# Mutating an antibody Fv against a RelE/ParE family toxin

The target was a type II toxin-antitoxin system toxin of the RelE/ParE family, from Bacillaceae, or possibly one domain of it. The site combined a loop near the N-terminus with a neighbouring helical surface.

Target sequence: MAKKLFKLPFTQHVVHTQEVDDELSTITSKDSQNDFAEIIKDLDDFGTDMDFHRSKKQIKSLREGWWEIRVKQGGVYWRILFRKISRKKHPAEYGLVYMFRKKQNQITQKEWNKANKIAKREGWL

Starting Fv: VH: EVKLLESGPGLVAPSESLSITCTISGFSDTEYTVSWIRQPPGKGLEWLGVIFETSFKYFNSLFKSRLSITRDNSKSQVFLEMDSLQTDDTAMYYCAKLNDDDVMLYWGQGTSVTVSS VL: EIVMTQSPKFMSTSIGDRVNITCKATQNVDNSVTWYQQKPGQSPQALIFLASTRATGVPARFTGSGSGTDFTLTINNVKSEDLADYFCLQNYNINNTFGSGTKLEIK

A model of the two together, with the target as the first chain:
Amino acid sequence: MAKKLFKLPFTQHVVHTQEVDDELSTITSKDSQNDFAEIIKDLDDFGTDMDFHRSKKQIKSLREGWWEIRVKQGGVYWRILFRKISRKKHPAEYGLVYMFRKKQNQITQKEWNKANKIAKREGWL
Amino acid sequence: EVKLLESGPGLVAPSESLSITCTISGFSDTEYTVSWIRQPPGKGLEWLGVIFETSFKYFNSLFKSRLSITRDNSKSQVFLEMDSLQTDDTAMYYCAKLNDDDVMLYWGQGTSVTVSS
Amino acid sequence: EIVMTQSPKFMSTSIGDRVNITCKATQNVDNSVTWYQQKPGQSPQALIFLASTRATGVPARFTGSGSGTDFTLTINNVKSEDLADYFCLQNYNINNTFGSGTKLEIK
Repeated sequence: MAKKLFKLPFTQHVVHTQEVDDELSTITSKDSQNDFAEIIKDLDDFGTDMDFHRSKKQIKSLREGWWEIRVKQGGVYWRILFRKISRKKHPAEYGLVYMFRKKQNQITQKEWNKANKIAKREGWL
Repeated sequence: EVKLLESGPGLVAPSESLSITCTISGFSDTEYTVSWIRQPPGKGLEWLGVIFETSFKYFNSLFKSRLSITRDNSKSQVFLEMDSLQTDDTAMYYCAKLNDDDVMLYWGQGTSVTVSS
Repeated sequence: EIVMTQSPKFMSTSIGDRVNITCKATQNVDNSVTWYQQKPGQSPQALIFLASTRATGVPARFTGSGSGTDFTLTINNVKSEDLADYFCLQNYNINNTFGSGTKLEIK
């Protein structure tokens, strides 16, 4: 069964998975909550326009159609891996796939494996 | 029909905390988005924050350090807490539910909070 | 933060008149503007949302126009029951912001 997809109010082009929603629910810092909401709204408004995002360094292109949202708050480094998607009857163009705390300089193979499994489930590969 | 009702303490001493409950009825789905708004006497409307049906919350930066917004879906309730009240926090406090277009369409009647020695 | 500059602050008018209340946003908000009416002693009620869509039960003499940064609420054929404060709101940004309000009085 396909899992439920979520959309922030005030956005039109970004959805996220249950896994992302579950991880977001663990955030208690108000600054972090506001930061994530603002970044997701920026992605909604500007997509992957690197002229807009370059000065903020919050969105980065990765390998094989993968992108990341980067949030640093209170010494904690968060990543959300996302992909450009297409949805019939809905203008959502980006799917937030997998969220995690980054503990290494590079995204680990375990994190990549989880992200790929979720994206394959959603038909976003 | 959707109804919202705010319930608060009425009178609060300076430096104390405020706790207001928004009870939502006439709607069977527990996944809804609620905003909090206040209005000082004779003044305009101030948007305080929102709790989404998802895990997100967003706080007006002017009040963020003093606000907490939580929900209890089993009781169809949303809660506003504000710390360190001062006399200029005297206001009518409202909760409002968003419709499908993200519009605050359904408002409670408000609850009056007076901060006074 | 998106600032909504509302004018006039105060307006005194006669029954039957046409009234225009304006809001200007500091940046583009598309059509994501709602106009609220607040009668004395009441909570705000939505009149117009999405800049020009009339809420259910709102008389046709209330109309909304504009997009981008400039928005207008028009009240045609003002009636005594229109005595109220009027507020615009942008809900384009997650941090919604209200205009400062317009007090409409009837002569």

All structures and outcomes here were computed, so every statement about binding is a prediction rather than a measurement. Antibody residues are marked HC (heavy chain) or LC (light chain) and numbered sequentially along each chain, not by an antibody scheme. Unmarked residues belong to the target.

In the starting model, HC CDR-H2 lay across the helical surface, while side chains from both antibody chains gathered around loop residue F10. The starting Fv served as the best design so far until a mutant surpassed it.

## Mutant 1

HC T54G, HC K57V, HC L98I and HC D102E made the modelled interaction far weaker. Originally, HC T54 touched F6, HC K57 touched Q33, HC L98 met F10, and HC D102 hydrogen-bonded to the F10 backbone. The mutant could not be placed reliably, so its contacts offered no explanation.

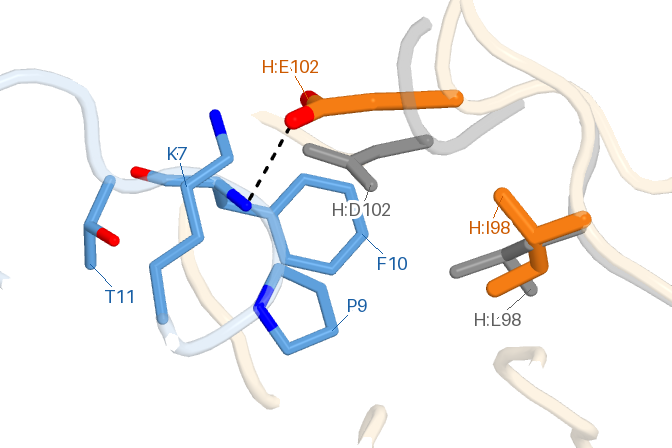
HC D102E and HC L98I near K7, P9, F10 and T11, with old side chains gray, new ones orange and target residues blue. In every panel, a dashed line is a polar contact in that particular model; the discussion ignores those that don't recur across predictions.

## Mutant 2

Together, HC F56P, HC K57R, LC Y92D and LC I94Y were predicted to be very harmful, leaving no dependable binding geometry. HC F56 had rested among L8, L24, F36, A37 and I40, a hydrophobic patch that proline would probably fill poorly. LC Y92 had hydrogen-bonded to D45, which an aspartate might repel.

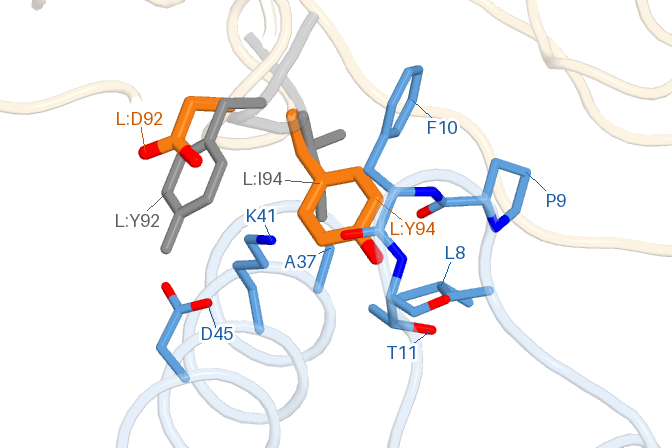
LC I94Y and LC Y92D overlaid on the earlier pose, near F10, A37, K41 and D45.

## Mutant 3

With HC F56M, HC Y58R, HC F59V and LC N96Y, the modelled interaction weakened sharply and the placement became uncertain. The mutations removed aromatic rings from the hydrophobic patch (HC F56), from N34, A37 and E38 (HC Y58), and from K30 (HC F59). Flexible or smaller side chains may have covered these surfaces less well.

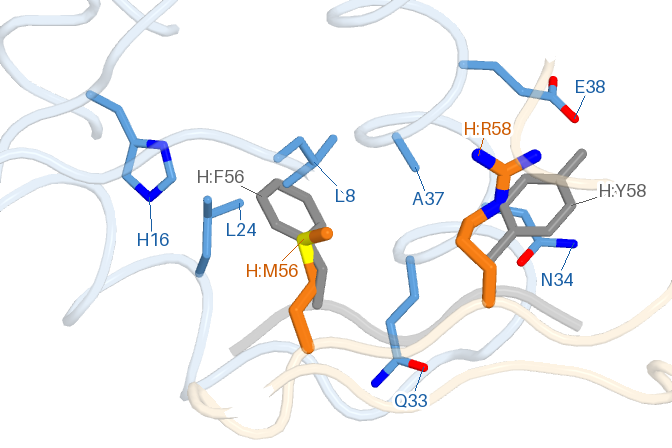
HC F56M and HC Y58R overlaid on the earlier pose, near L8, L24, N34, A37 and E38.

## Mutant 4

HC S55T, HC D102A, LC Y92F and LC N96M gave a much weaker modelled interaction, with no trustworthy complex. Alanine could not reproduce the side-chain hydrogen bond from HC D102 to the F10 backbone, and phenylalanine lacked the hydroxyl of LC Y92, which had bonded to D45. Neither loss was tested alone.

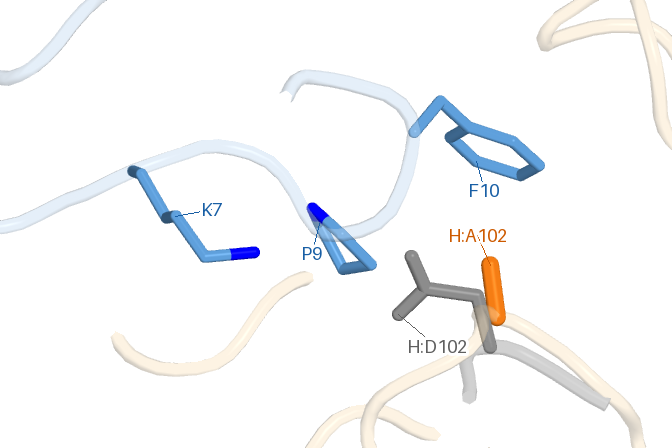
HC D102A beside K7, P9 and F10.

## Mutant 5

The pair HC D102T and LC N96D was predicted to be severely harmful. Both original residues touched F10, and the mutant's position was unresolved. Moving a negative charge from beside the loop backbone to beside the aromatic ring may have suited neither place.

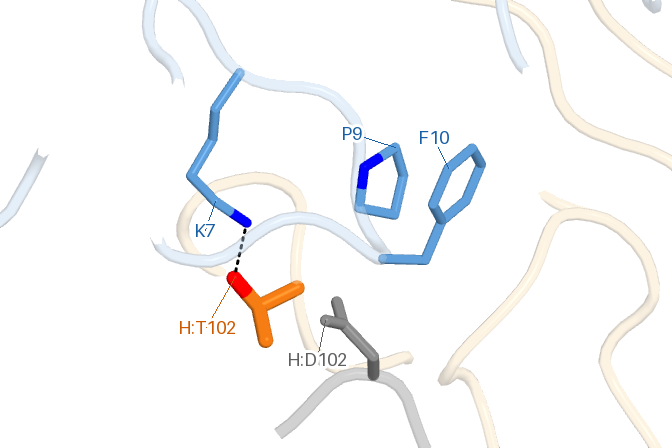
HC D102T beside K7, P9 and F10.

## Mutant 6

LC N91L and LC I94E left the modelled interaction far weaker. LC N91 had contacted F10, and LC I94 had lain against F10 and A37. No reliable pose emerged, although a glutamate between those nonpolar residues would plausibly be costly to strip of water.

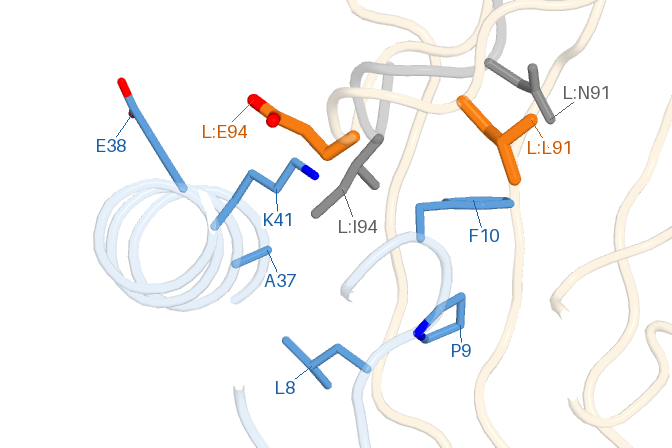
LC I94E and LC N91L near F10, A37, E38 and K41.

## Mutant 7

Combining HC F52W, HC F56P, HC Y58E and LC N93Q was predicted to do great harm, and the complex was poorly defined. HC F52 had covered L8, P9 and F10, whereas LC N93 only grazed the target. Proline again removed the HC F56 ring, and glutamate replaced a hydrogen-bond donor to E38 with a like charge. Either could have masked the effect of the other mutations.

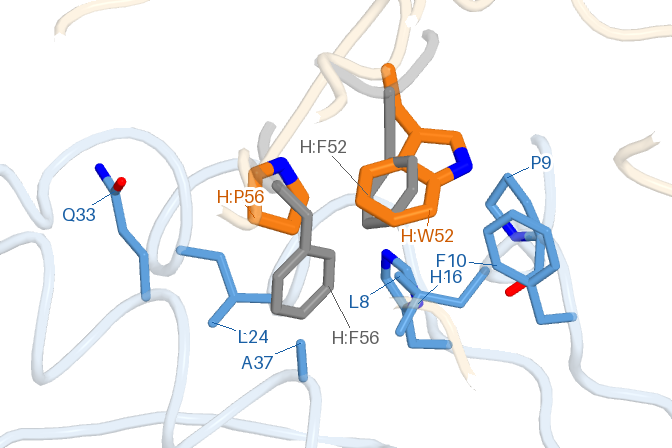
HC F56P and HC F52W overlaid on the earlier pose, near L8, P9, F10, L24 and A37.

## Mutant 8

HC T54N, HC K57A, LC Y92H and LC N93S made the modelled interaction stronger, and this mutant became the best design so far. Where HC T54 had touched F6, HC N54 hydrogen-bonded to the side chain and backbone of D21 and rested against S25. An amide can both donate and accept hydrogen bonds, which may explain the gain, though it was not isolated.

HC A57 only brushed Q33 and N34, and LC S93 remained peripheral. LC H92 gave up D45 but kept its backbone hydrogen bond to K41. Nearby, HC S55 left S25, and HC F56 exchanged L8 for Q33. All four mutations were carried forward.

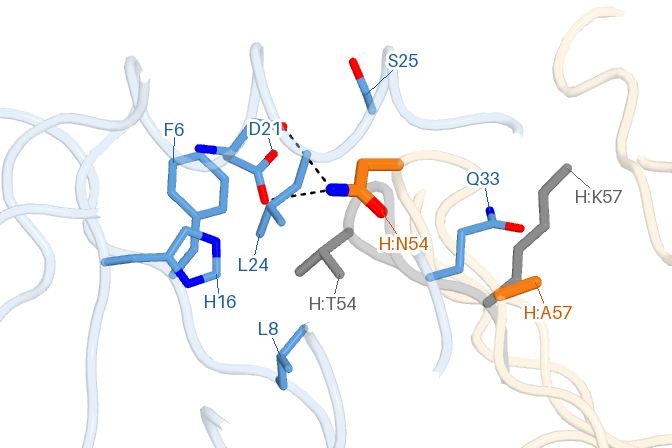
HC T54N and HC K57A near F6, D21, S25 and Q33.

## Mutant 9

Against this new background, HC F56Y and HC L98F were predicted to be highly harmful. HC F56 had been sitting among L24, I27, Q33, F36 and A37, and HC L98 against F10. The mutant had no dependable placement. An added hydroxyl and a bulkier ring may have been too much for closely fitted surfaces.

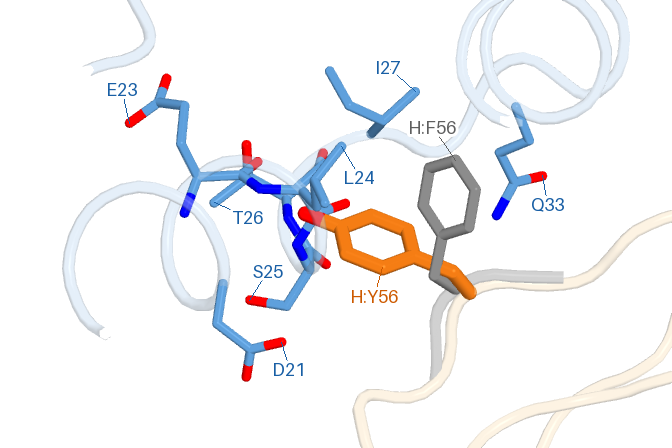
HC F56Y overlaid on the earlier pose, near L24, S25, I27 and Q33.

## Mutant 10

The modelled interaction became far weaker with HC N54Y and HC F56E, and no convincing complex formed. These mutations removed the amide that bonded to D21 and put a charge where phenylalanine had met L24, I27 and F36. Both were plausible causes.

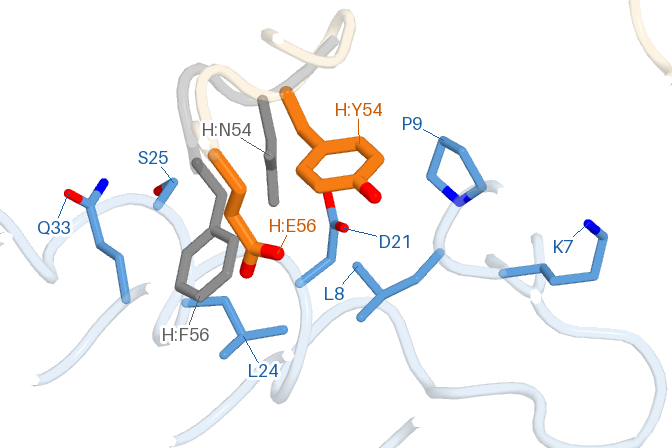
HC N54Y and HC F56E overlaid on the earlier pose, near D21, L24, S25 and Q33.

## Mutant 11

HC Y58F, HC F59W, HC D102E and LC I94F weakened the modelled interaction. HC F58 still met N34 and A37 but, lacking a hydroxyl, lost the bond to E38. HC W59 kept K30 but lost the backbone bond to N34. Elsewhere, HC N54 released the D21 backbone and HC K64 released K30.

HC E102 preserved the aspartate's contacts, including a salt bridge to K7, while LC F94 reached further, to L8 and T11. The added surface apparently did not repay the lost hydrogen bonds.

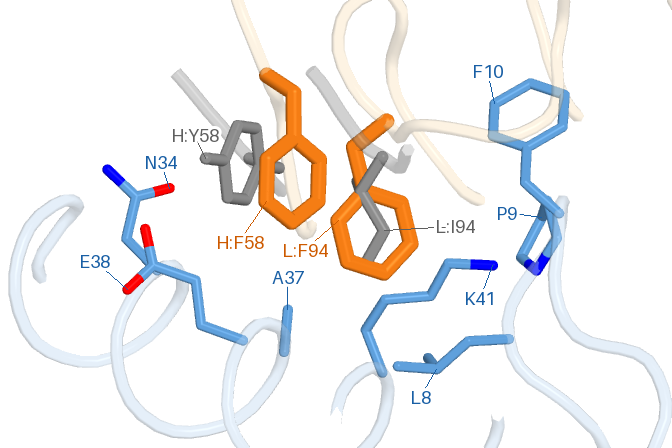
LC I94F and HC Y58F near L8, F10, N34, A37, E38 and K41.

## Mutant 12

HC F56R, HC L98M, LC H92V and LC I94V were predicted to be strongly harmful. The Fv moved to the target's C-terminal end, where HC R56 hydrogen-bonded to the backbone of R121 and E122. HC M98 and LC V94 merely skimmed K117 and K120, and LC V92 had no lasting partner. Arginine probably suited the original hydrophobic patch poorly.

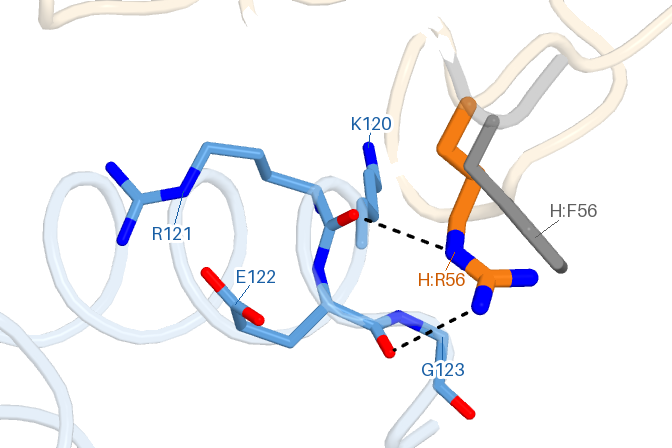
HC F56R near K120, R121, E122 and G123, with the earlier Fv overlaid on the new pose.

## Mutant 13

HC F52W and LC N96P were predicted to be helpful, and both were kept in the best design so far. HC W52 covered L8 and P9, as phenylalanine had, and LC P96 retained the contact with F10. Framework residue HC W47 now met F10 too, while LC I94 withdrew from F10 and A37.

A broader ring and a compact, nonpolar proline may have fitted the loop better, though their contributions could not be separated. HC F52W had also appeared in mutant 7, so it evidently could not offset the mutations accompanying it there.

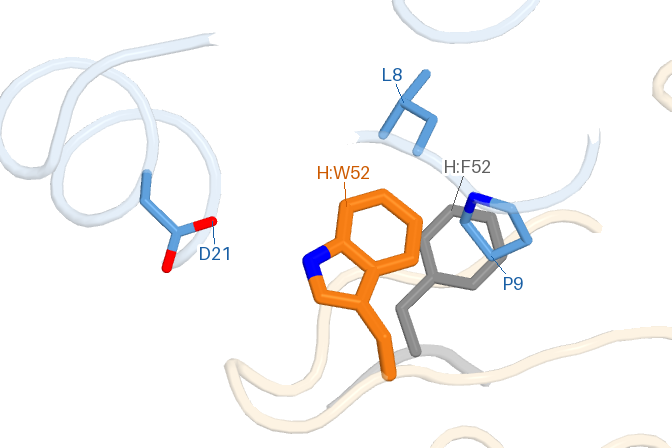
HC F52W beside L8, P9 and D21.

## Mutant 14

With HC S55Y, HC Y58V, HC L98D and LC P96Q, the modelled interaction was far weaker and the pose unreliable. HC S55 had only skimmed Q33, but HC Y58 had supplied both a ring and the hydrogen bond to E38. Valine offered neither, and aspartate and glutamine brought polar groups to positions that had faced F10.

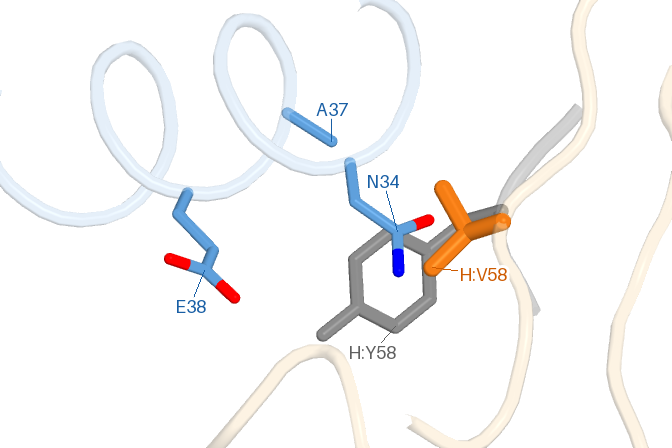
HC Y58V beside N34, A37 and E38.

## Mutant 15

LC S93G and LC P96L were predicted to be harmful. LC G93, like serine, hardly engaged F10 or K41. LC L96 still touched F10, but HC W47 no longer did, and LC I94 shifted from K41 to A37. The larger leucine may have disturbed the fit around F10, or glycine may have loosened CDR-L3.

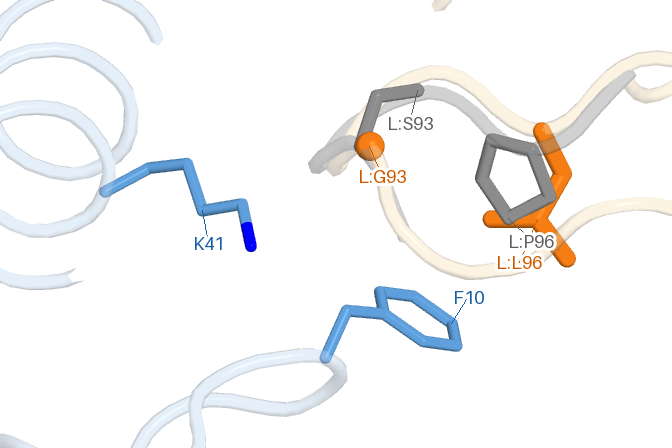
LC S93G and LC P96L near F10 and K41.

## The final design

Mutant 13 was the best overall, carrying HC F52W, HC T54N, HC K57A, LC Y92H, LC N93S and LC N96P. Its interface was predicted with confidence, and its modelled interaction was far stronger than that of the starting Fv.

Final Fv: VH: EVKLLESGPGLVAPSESLSITCTISGFSDTEYTVSWIRQPPGKGLEWLGVIWENSFAYFNSLFKSRLSITRDNSKSQVFLEMDSLQTDDTAMYYCAKLNDDDVMLYWGQGTSVTVSS VL: EIVMTQSPKFMSTSIGDRVNITCKATQNVDNSVTWYQQKPGQSPQALIFLASTRATGVPARFTGSGSGTDFTLTINNVKSEDLADYFCLQNHSINPTFGSGTKLEIK

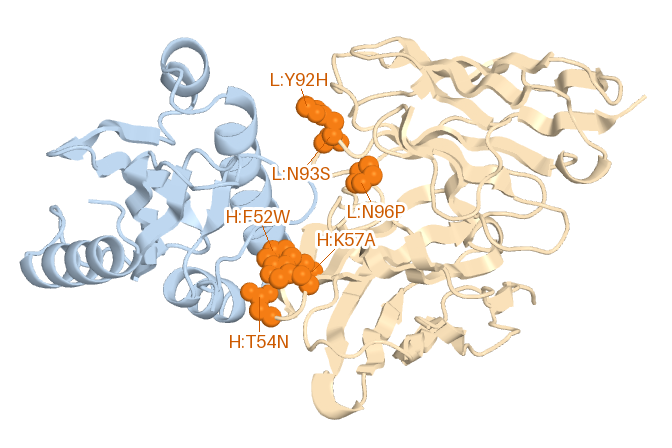
The whole final complex, with the target pale blue, the Fv pale orange and side chains that differ from the start as orange spheres.

## What this target wants from a binder

The predictions favored a close, largely nonpolar fit around the loop: HC W52 over L8 and P9, with HC W47, HC L98, LC N91 and LC P96 around F10. On the helical surface, they favored phenylalanine at HC 56 against L24, I27 and F36, and tyrosine at HC 58, whose ring met N34 and A37 while its hydroxyl bonded to E38.

Polar partners completed the favored interface: an amide at HC 54 for D21, acids at HC 31 and HC 102 for K4 and K7, and HC K64 for D31. Backbone hydrogen bonds reached K30, N34 and K41. Contact with D45 and a long side chain at HC 57 appeared dispensable.

The predictions argued against replacing HC F56, HC Y58 or HC L98, even conservatively, and against new charges beside F10 or the hydrophobic patch. Because every mutant combined mutations, these preferences remained inferences about individual positions.